# A nanobody against a MoaD/ThiS family protein

The surface this nanobody covers takes in a patch of beta strands, the edge of a helix and the C-terminal tail of its target, a MoaD/ThiS family protein from Flavobacteriales. Every structure and effect described here comes from a prediction model, and no binding has been measured.

Target: MPTKVLSFGMLSEITGSEFSVSAEDTKALESELFDRFPKLSEIKFAIAVNKKIVHEKTPLSQTDEIALMPPYSGG

Starting nanobody: QVQLVESGGGLVQPGGSLRLSCAASGFTFSRYIMNWYRQVPGQGLEWVTSIDTGGTTYYADSVKGRFTVSRDNPKSTVSLQMNSLKPEDTGVYYCMALTYGETLEAHWGQGTQVTVSS

The two are predicted to dock like this:
């Protein structure tokens, strides 16, 4: 069963604002994203799982909420 | 207690201009990426523009060259100058504040109607 992903800001121009993935963890997610949307490999973005920013390989389930967020400038 | 209030919407003829404003309260405005989205009748929510914490601006291809986003951190406001308006720009425009340190926070306004029609 697919897992829903929301893309925010300029990322939505590349992926659309909402789509589904079948990845079982966040590393597989990155691979699926880069395969489907090659332009994402040129952009840094953050991944949130259930509103929490993740930096390491994180398991995913179909009930998880995945968000892709654009970077913001360091101020 | 978080509040985002949009204003400045209205009816305008094609080719006209409008300036939208969004007043924020209840959070540290300067820490948030400020965004404009629009709900076009019969379609989903569409990203229009963003301005990040450092002032860098980003625009959807459909509005580049016509729209200008700006922010005034001391006044906790973000503005959207919309020029050369087209019927396709008709929709409800929402202000959205986004930040993500350890957790994602997104706050949405109630929207302001923009109608471009002759």
């Amino acid at each position: 069963m697919p897992t829903k992903v929301l893309s925010f800001g300029m990322l939505s121009e590349i992926t659309g604002s909402e789509f589904s993935v079948s990845a079982e963890d966040t590393k597989a997610l990155e691979s699926e994203l880069f395969d489907r949307f090659p332009k994402l490999s040129e952009i840094k973005f953050a991944i949130a799982v259930n509103k929490k920013i993740v930096h390491e390989k994180t398991p995913l389930s179909q009930t998880d909420e995945i968000a892709l967020m654009p970077p913001y400038s360091g101020g | 207690q978080v509040q985002l209030v949009e204003s400045g919407g209205g009816l305008v003829q094609p080719g006209g201009s409008l300036r939208l404003s969004c007043a924020a309260s209840g959070f540290t405005f300067s820490r948030y990426i400020m965004n404009w989205y629009r709900q076009v009748p019969g379609q989903g929510l569409e990203w229009v523009t963003s301005i990040d914490t450092g002032g860098t601006t980003y625009y959807a291809d459909s509005v580049k060259g016509r729209f200008t986003v700006s922010r005034d951190n001391p006044k906790s406001t973000v503005s959207l100058q919309m020029n050369s308006l087209k019927p396709e720009d008709t929709g409800v425009y929402y202000c959205m504040a986004l930040t993500y340190g350890e957790t994602l926070e997104a706050h949405w306004g109630q929207g302001t109607q923009v109608t471009v029609s002759s």

Residues are numbered sequentially along each chain, not by an antibody scheme. At the start, the binder's W47 rests on the target's G9, M10 and E13, CDR2 meets the tail at Y72 and S73, and CDR3 lies along the target's K51, I53 and M69. Substitutions are always in the binder. Each mutant is made from, and compared with, the best design so far, called the working design.

## The target's tail and strand face

The first mutant combines D52E and T103A. The binder's D52 packs on the target's Y72 and hydrogen-bonds to S73, while T103 only grazes the target's K51, K52 and I53. The pair is predicted to weaken binding and is set aside. The model cannot place this mutant reliably, so there are no new contacts to read. A longer acid may overshoot S73, but either substitution could be responsible.

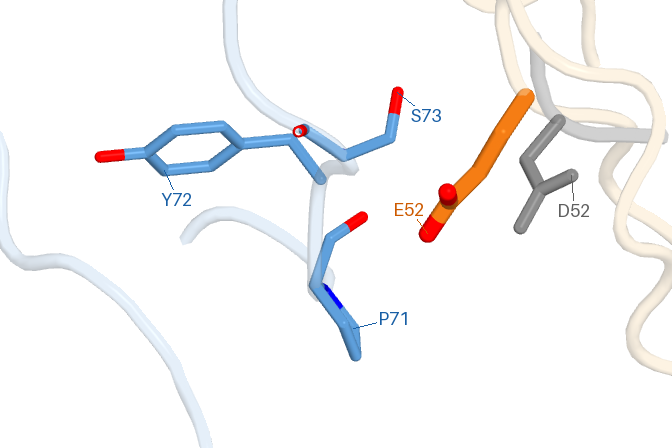
D52E near the target's P71, Y72 and S73, with the old side chain gray, the new one orange and target residues blue. Throughout, dashed lines are the polar contacts of just the one model drawn; a bond that most other predictions lack is treated as absent in the text.

A106Y changes a CDR3 alanine that has no lasting contact with the target. The result is a large predicted gain, and this becomes the working design. The tyrosine packs on the target's F8 and K51, and the binder's T53 and T56 gain hydrogen bonds to the tail. The ring probably covers nonpolar surface that alanine cannot reach.

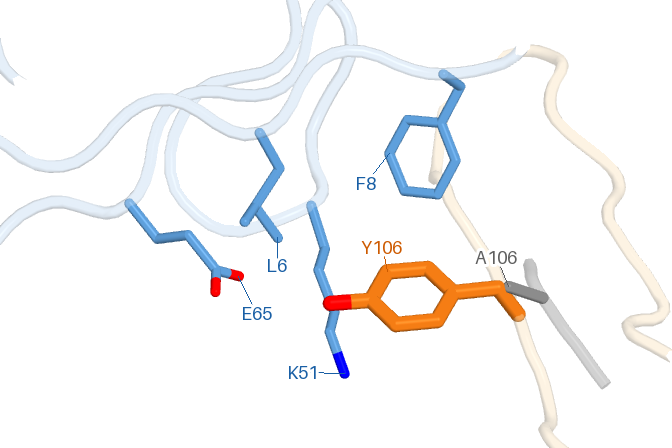
A106Y with the target's L6, F8, K51 and E65.

Next comes Y100W. The tyrosine packs on the target's I53, M69 and Y72 and hydrogen-bonds to the backbone of P70. Predicted binding is essentially unchanged, so the working design stays. Tryptophan covers the same residues without the hydrogen bond, and the binder's T53 loses its bond to G74. The larger ring may just offset these losses.

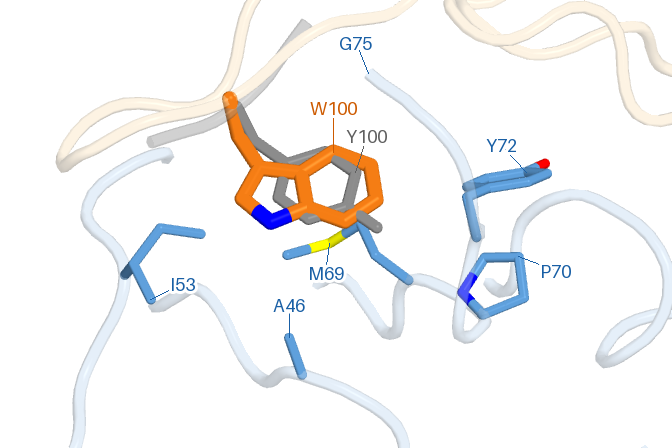
Y100W with the target's A46, I53, M69, P70, Y72 and G75.

Y100W is then tried alongside G54K and T103D. The binder's G54 brushes the target's G74, and T103 only skims K51 through I53. This mutant is predicted to bind better, and all three substitutions are carried forward. D103 forms a salt bridge with the target's K52, K54 packs on S73, and W100 touches the target's I53, M69, P70 and G75. Some contacts with Y72 are lost, but the binder's I33 now packs on S73 and G74, and its T53 pairs backbone to backbone with S73. A closer hold on the tail may explain the gain, though no one substitution can be credited.

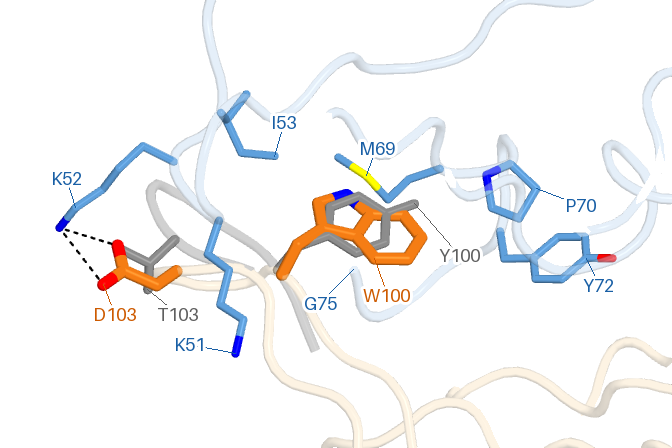
Y100W and T103D with the target's K51, K52, I53, M69, P70, Y72 and G75.

## CDR3 beside the target's K51

T99H and L104F come together. T99 hydrogen-bonds to the backbone of the target's G74; L104 packs on F8, K51 and M69 and pairs with the backbone of K51. The predicted effect is strongly negative, and neither is kept. H99 has no stable contact. F104 also reaches the target's A48 and A67, yet the binder's I33 and T53 lose contacts with the tail. Both the missing threonine bond and the added bulk are plausible causes.

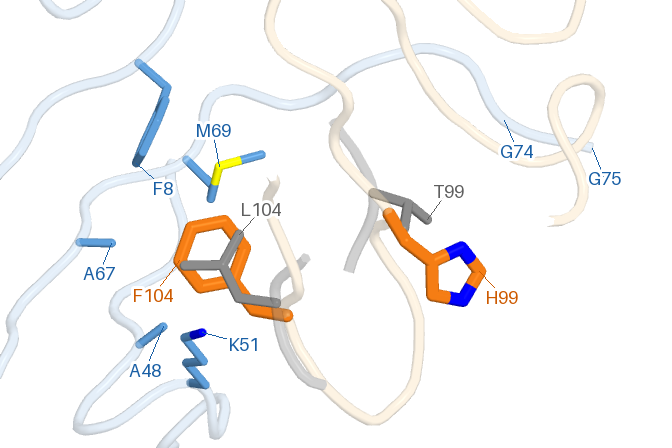
L104F and T99H with the target's F8, A48, K51, A67, M69, G74 and G75.

L104W alters that same leucine, in the F8, K51 and M69 patch, on its own. It is predicted to weaken binding sharply and is discarded. Tryptophan gains the target's A48 and A67 but leaves M69, and the same I33 and T53 contacts disappear. A large ring here seems to shift the binder at the tail's expense, so touching more residues locally need not help.

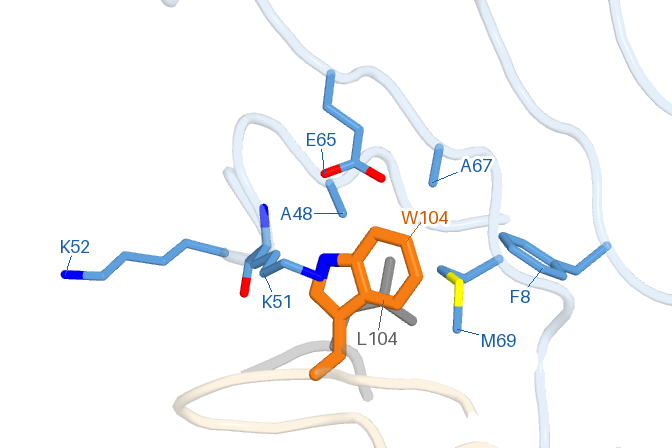
L104W with the target's F8, A48, K51, K52, E65, A67 and M69.

## CDR2 and the tail

Another mutant carries T53M, Y58P and T99D. The binder's T53 packs on and hydrogen-bonds to the target's S73 and G74, Y58 packs on Y72, and T99 bonds to G74. A large predicted loss follows, and the working design stands. No dependable complex emerges. All three positions hold the tail, and proline may also distort the strand at 58, so the blame cannot be divided.

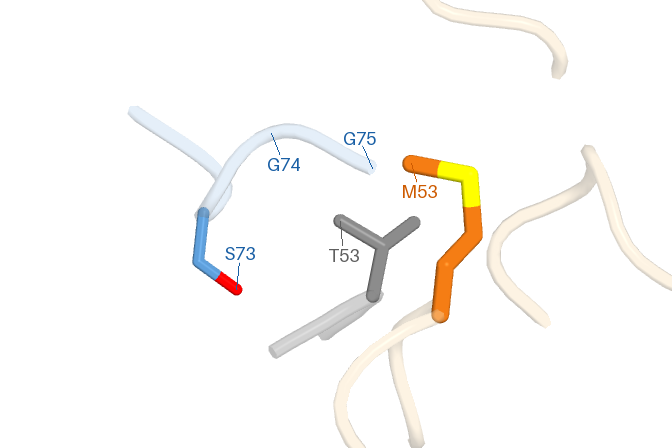
T53M with the target's S73, G74 and G75.

S50N and T99I replace a serine that packs on the target's Y72 and the threonine bonded to G74. The mutant is predicted to bind much worse and is dropped. N50 only brushes the target's G9, I99 makes no lasting contact, and the binder's I33 and D52 lose tail contacts. Isoleucine is branched like threonine but lacks its hydroxyl, which may matter here, as may the larger side chain at 50.

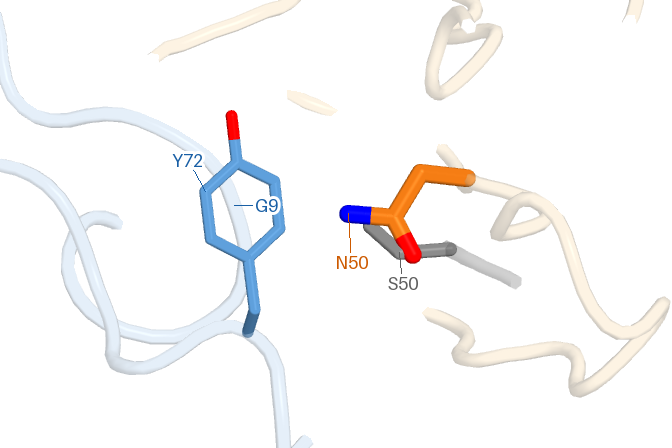
S50N with the target's G9 and Y72.

D52N, K54Y and Y58V all fall in CDR2. The binder's D52 bonds to the backbone of the target's S73, K54 packs on S73, and Y58 on Y72. Together they are predicted to be very harmful, and none is retained. N52 and V58 barely reach the tail, Y54 has no steady partner, and the binder's T53 loses its bonds to S73. The loop apparently loses its grip, though the individual contributions are unknown.

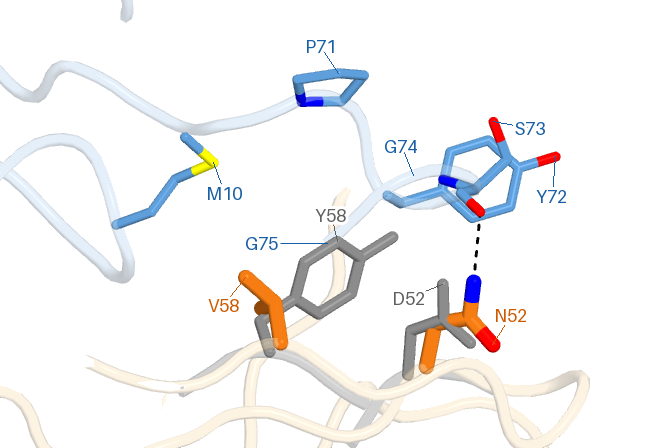
D52N and Y58V with the target's M10, P71, Y72, S73, G74 and G75.

## The CDR3 loop and its neighbors

W100Y restores the original tyrosine in place of a tryptophan that packs on the target's I53, M69, P70 and G75. The reversal is predicted to weaken binding, so W100 stays. Tyrosine recovers its bond to P70 and its contact with Y72, but the binder's T53 and K54 lose contacts with S73. Since the two rings were interchangeable earlier, tryptophan's advantage seems to depend on K54, D103 or both.

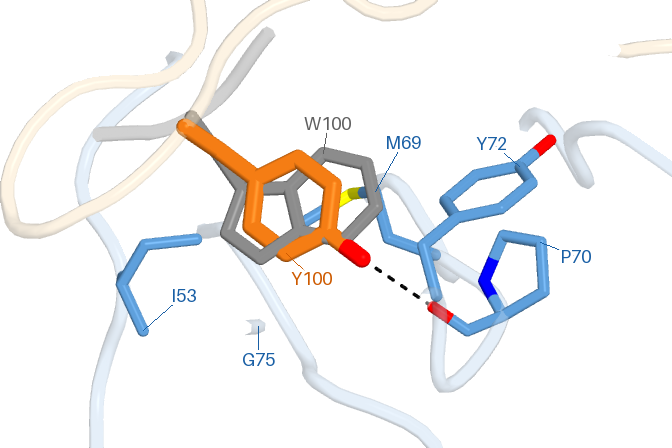
W100Y with the target's I53, M69, P70, Y72 and G75.

L98I and G101T change a leucine that packs on the target's F8 and a glycine that just grazes G75. The predicted effect is positive, and both enter the working design. I98 keeps the F8 contact, while T101 packs on G75. Added contact with the tip of the tail may help, as may a stiffer loop, but the substitutions are not tested separately.

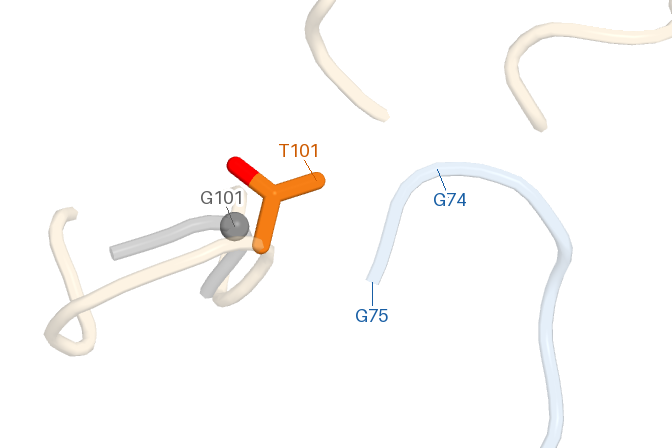
G101T with the target's G74 and G75.

The following mutant pairs N35E with D103Q. N35 hardly touches the target's Y72, whereas D103 makes the salt bridge to the target's K52. This pair is predicted to strengthen binding and is adopted. E35 hydrogen-bonds to the backbone of the target's G9, and Q103 merely brushes K51. Glutamate's longer reach may supply the benefit; in any case, the salt bridge appears dispensable in this setting.

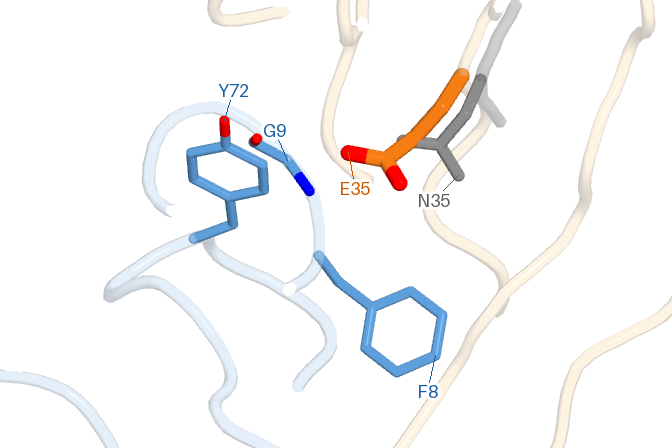
N35E with the target's F8, G9 and Y72.

## Around the target's F8, K51 and tail

D52P and Y106P put proline where the binder's D52 bonds to the target's S73 and where Y106 packs on F8. The predicted loss is large, and both are rejected. P52 packs on Y72 and P106 still touches F8, but the binder's E35 loses its bond to G9 and its T53 loosens from S73. Proline has no polar side chain and restricts the backbone, which could matter at either site.

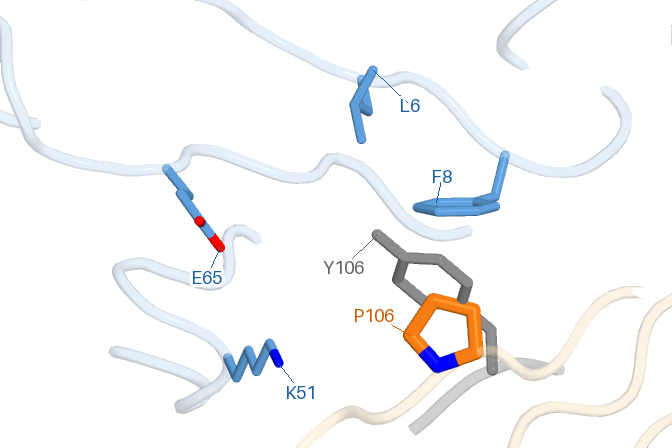
Y106P with the target's L6, F8, K51 and E65.

R31F, Y58F and Y106K are tried together. R31 grazes the target's G74, Y58 packs on Y72, and Y106 on F8. The mutant is predicted to bind far worse and is not carried forward. F31 grazes G75, and F58 and K106 keep their predecessors' partners, yet the binder's E35 and T53 lose bonds to G9 and S73. Lysine may be a poor stand-in for a ring against F8, but the local contacts do not explain the size of the loss.

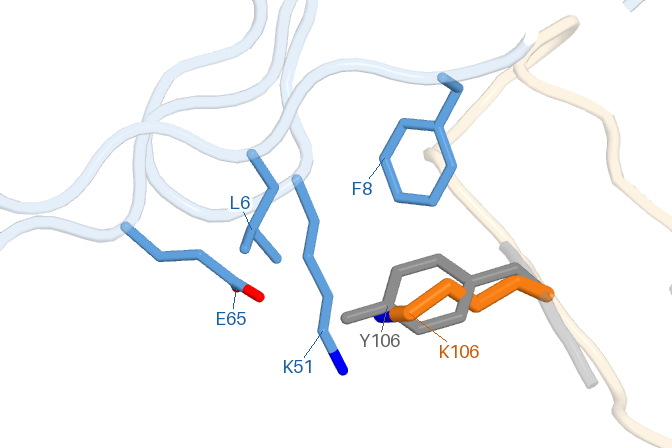
Y106K with the target's L6, F8, K51 and E65.

E102L, Q103E and L104Y alter consecutive CDR3 residues. E102 and Q103 lightly touch the target's I53 and K51, respectively; L104 packs on A48, K51 and M69. The set is predicted to weaken binding greatly and is left behind. L102 has no stable contact, E103 packs on the target's K51 and K52, and Y104 adds F8, A67 and a hydrogen bond to E65. Meanwhile the binder's T53 loses tail contacts. This resembles the other aromatics at 104, although the accompanying substitutions may contribute.

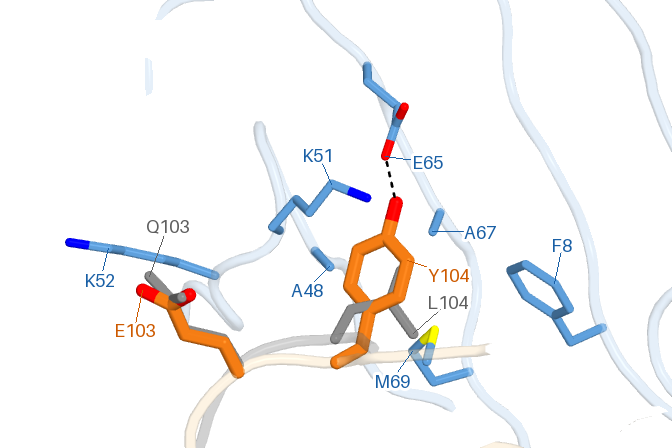
L104Y and Q103E with the target's F8, A48, K51, K52, E65, A67 and M69.

R31G, T53S and T101D affect residues facing the tail: R31 brushes the target's G74, T53 binds S73 and G74, and T101 packs on G75. Their predicted effect is strongly negative, so the working design holds. G31 loses touch, and S53 and D101 make only glancing contact. Serine keeps a hydroxyl, so threonine's methyl may help seat position 53. An aspartate near the target's terminal carboxylate could also be repelled.

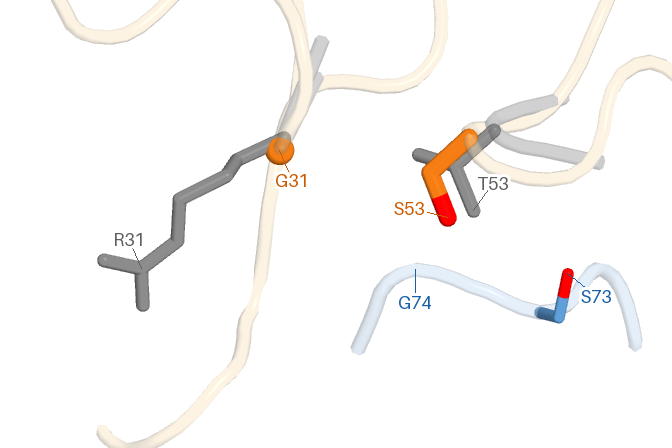
T53S and R31G with the target's S73 and G74.

I98A trims the isoleucine that packs on the target's F8. It is predicted to be harmless, with no clear gain, and I98 is retained. Alanine makes no steady contact, but the binder's L104 now packs on F8, and W100 and T101 shift toward Y72 and G74. Neighbors seem able to compensate.

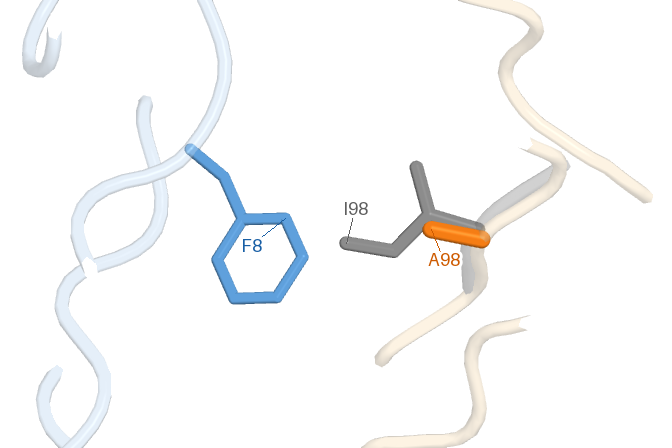
I98A with the target's F8.

## What this target wants from a binder

The best design overall carries N35E, G54K, L98I, Y100W, G101T, T103Q and A106Y. It is predicted to bind far better than the start, with a confidently modelled interface.

Final nanobody: QVQLVESGGGLVQPGGSLRLSCAASGFTFSRYIMEWYRQVPGQGLEWVTSIDTKGTTYYADSVKGRFTVSRDNPKSTVSLQMNSLKPEDTGVYYCMAITWTEQLEYHWGQGTQVTVSS

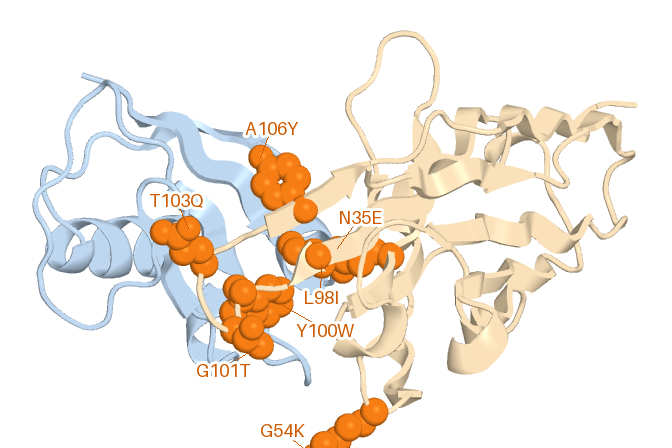
The final complex, with the target pale blue, the binder pale orange and side chains that differ from the start as orange spheres.

On the strand face, the predictions favor tyrosine at binder position 106 against the target's F8, the clearest single gain. They favor leucine at 104, paired with the backbone of the target's K51, and, in this background, tryptophan at 100 over the target's I53, M69 and P70. Position 98 tolerates a small side chain, and 103 need not be charged. Near the helix, the binder's W47 supplies packing while its Y37 and E35 bond to the target's G9.

Along the target's tail, the predictions favor compact polar side chains at binder positions S50, D52, T53, T99 and T101, with packing from I33, K54 and Y58, though this evidence comes mostly from combined substitutions. They argue against aromatics at 104, prolines at the contact positions tried, and any change that gains local contacts while loosening the hold on the target's S73 and G74.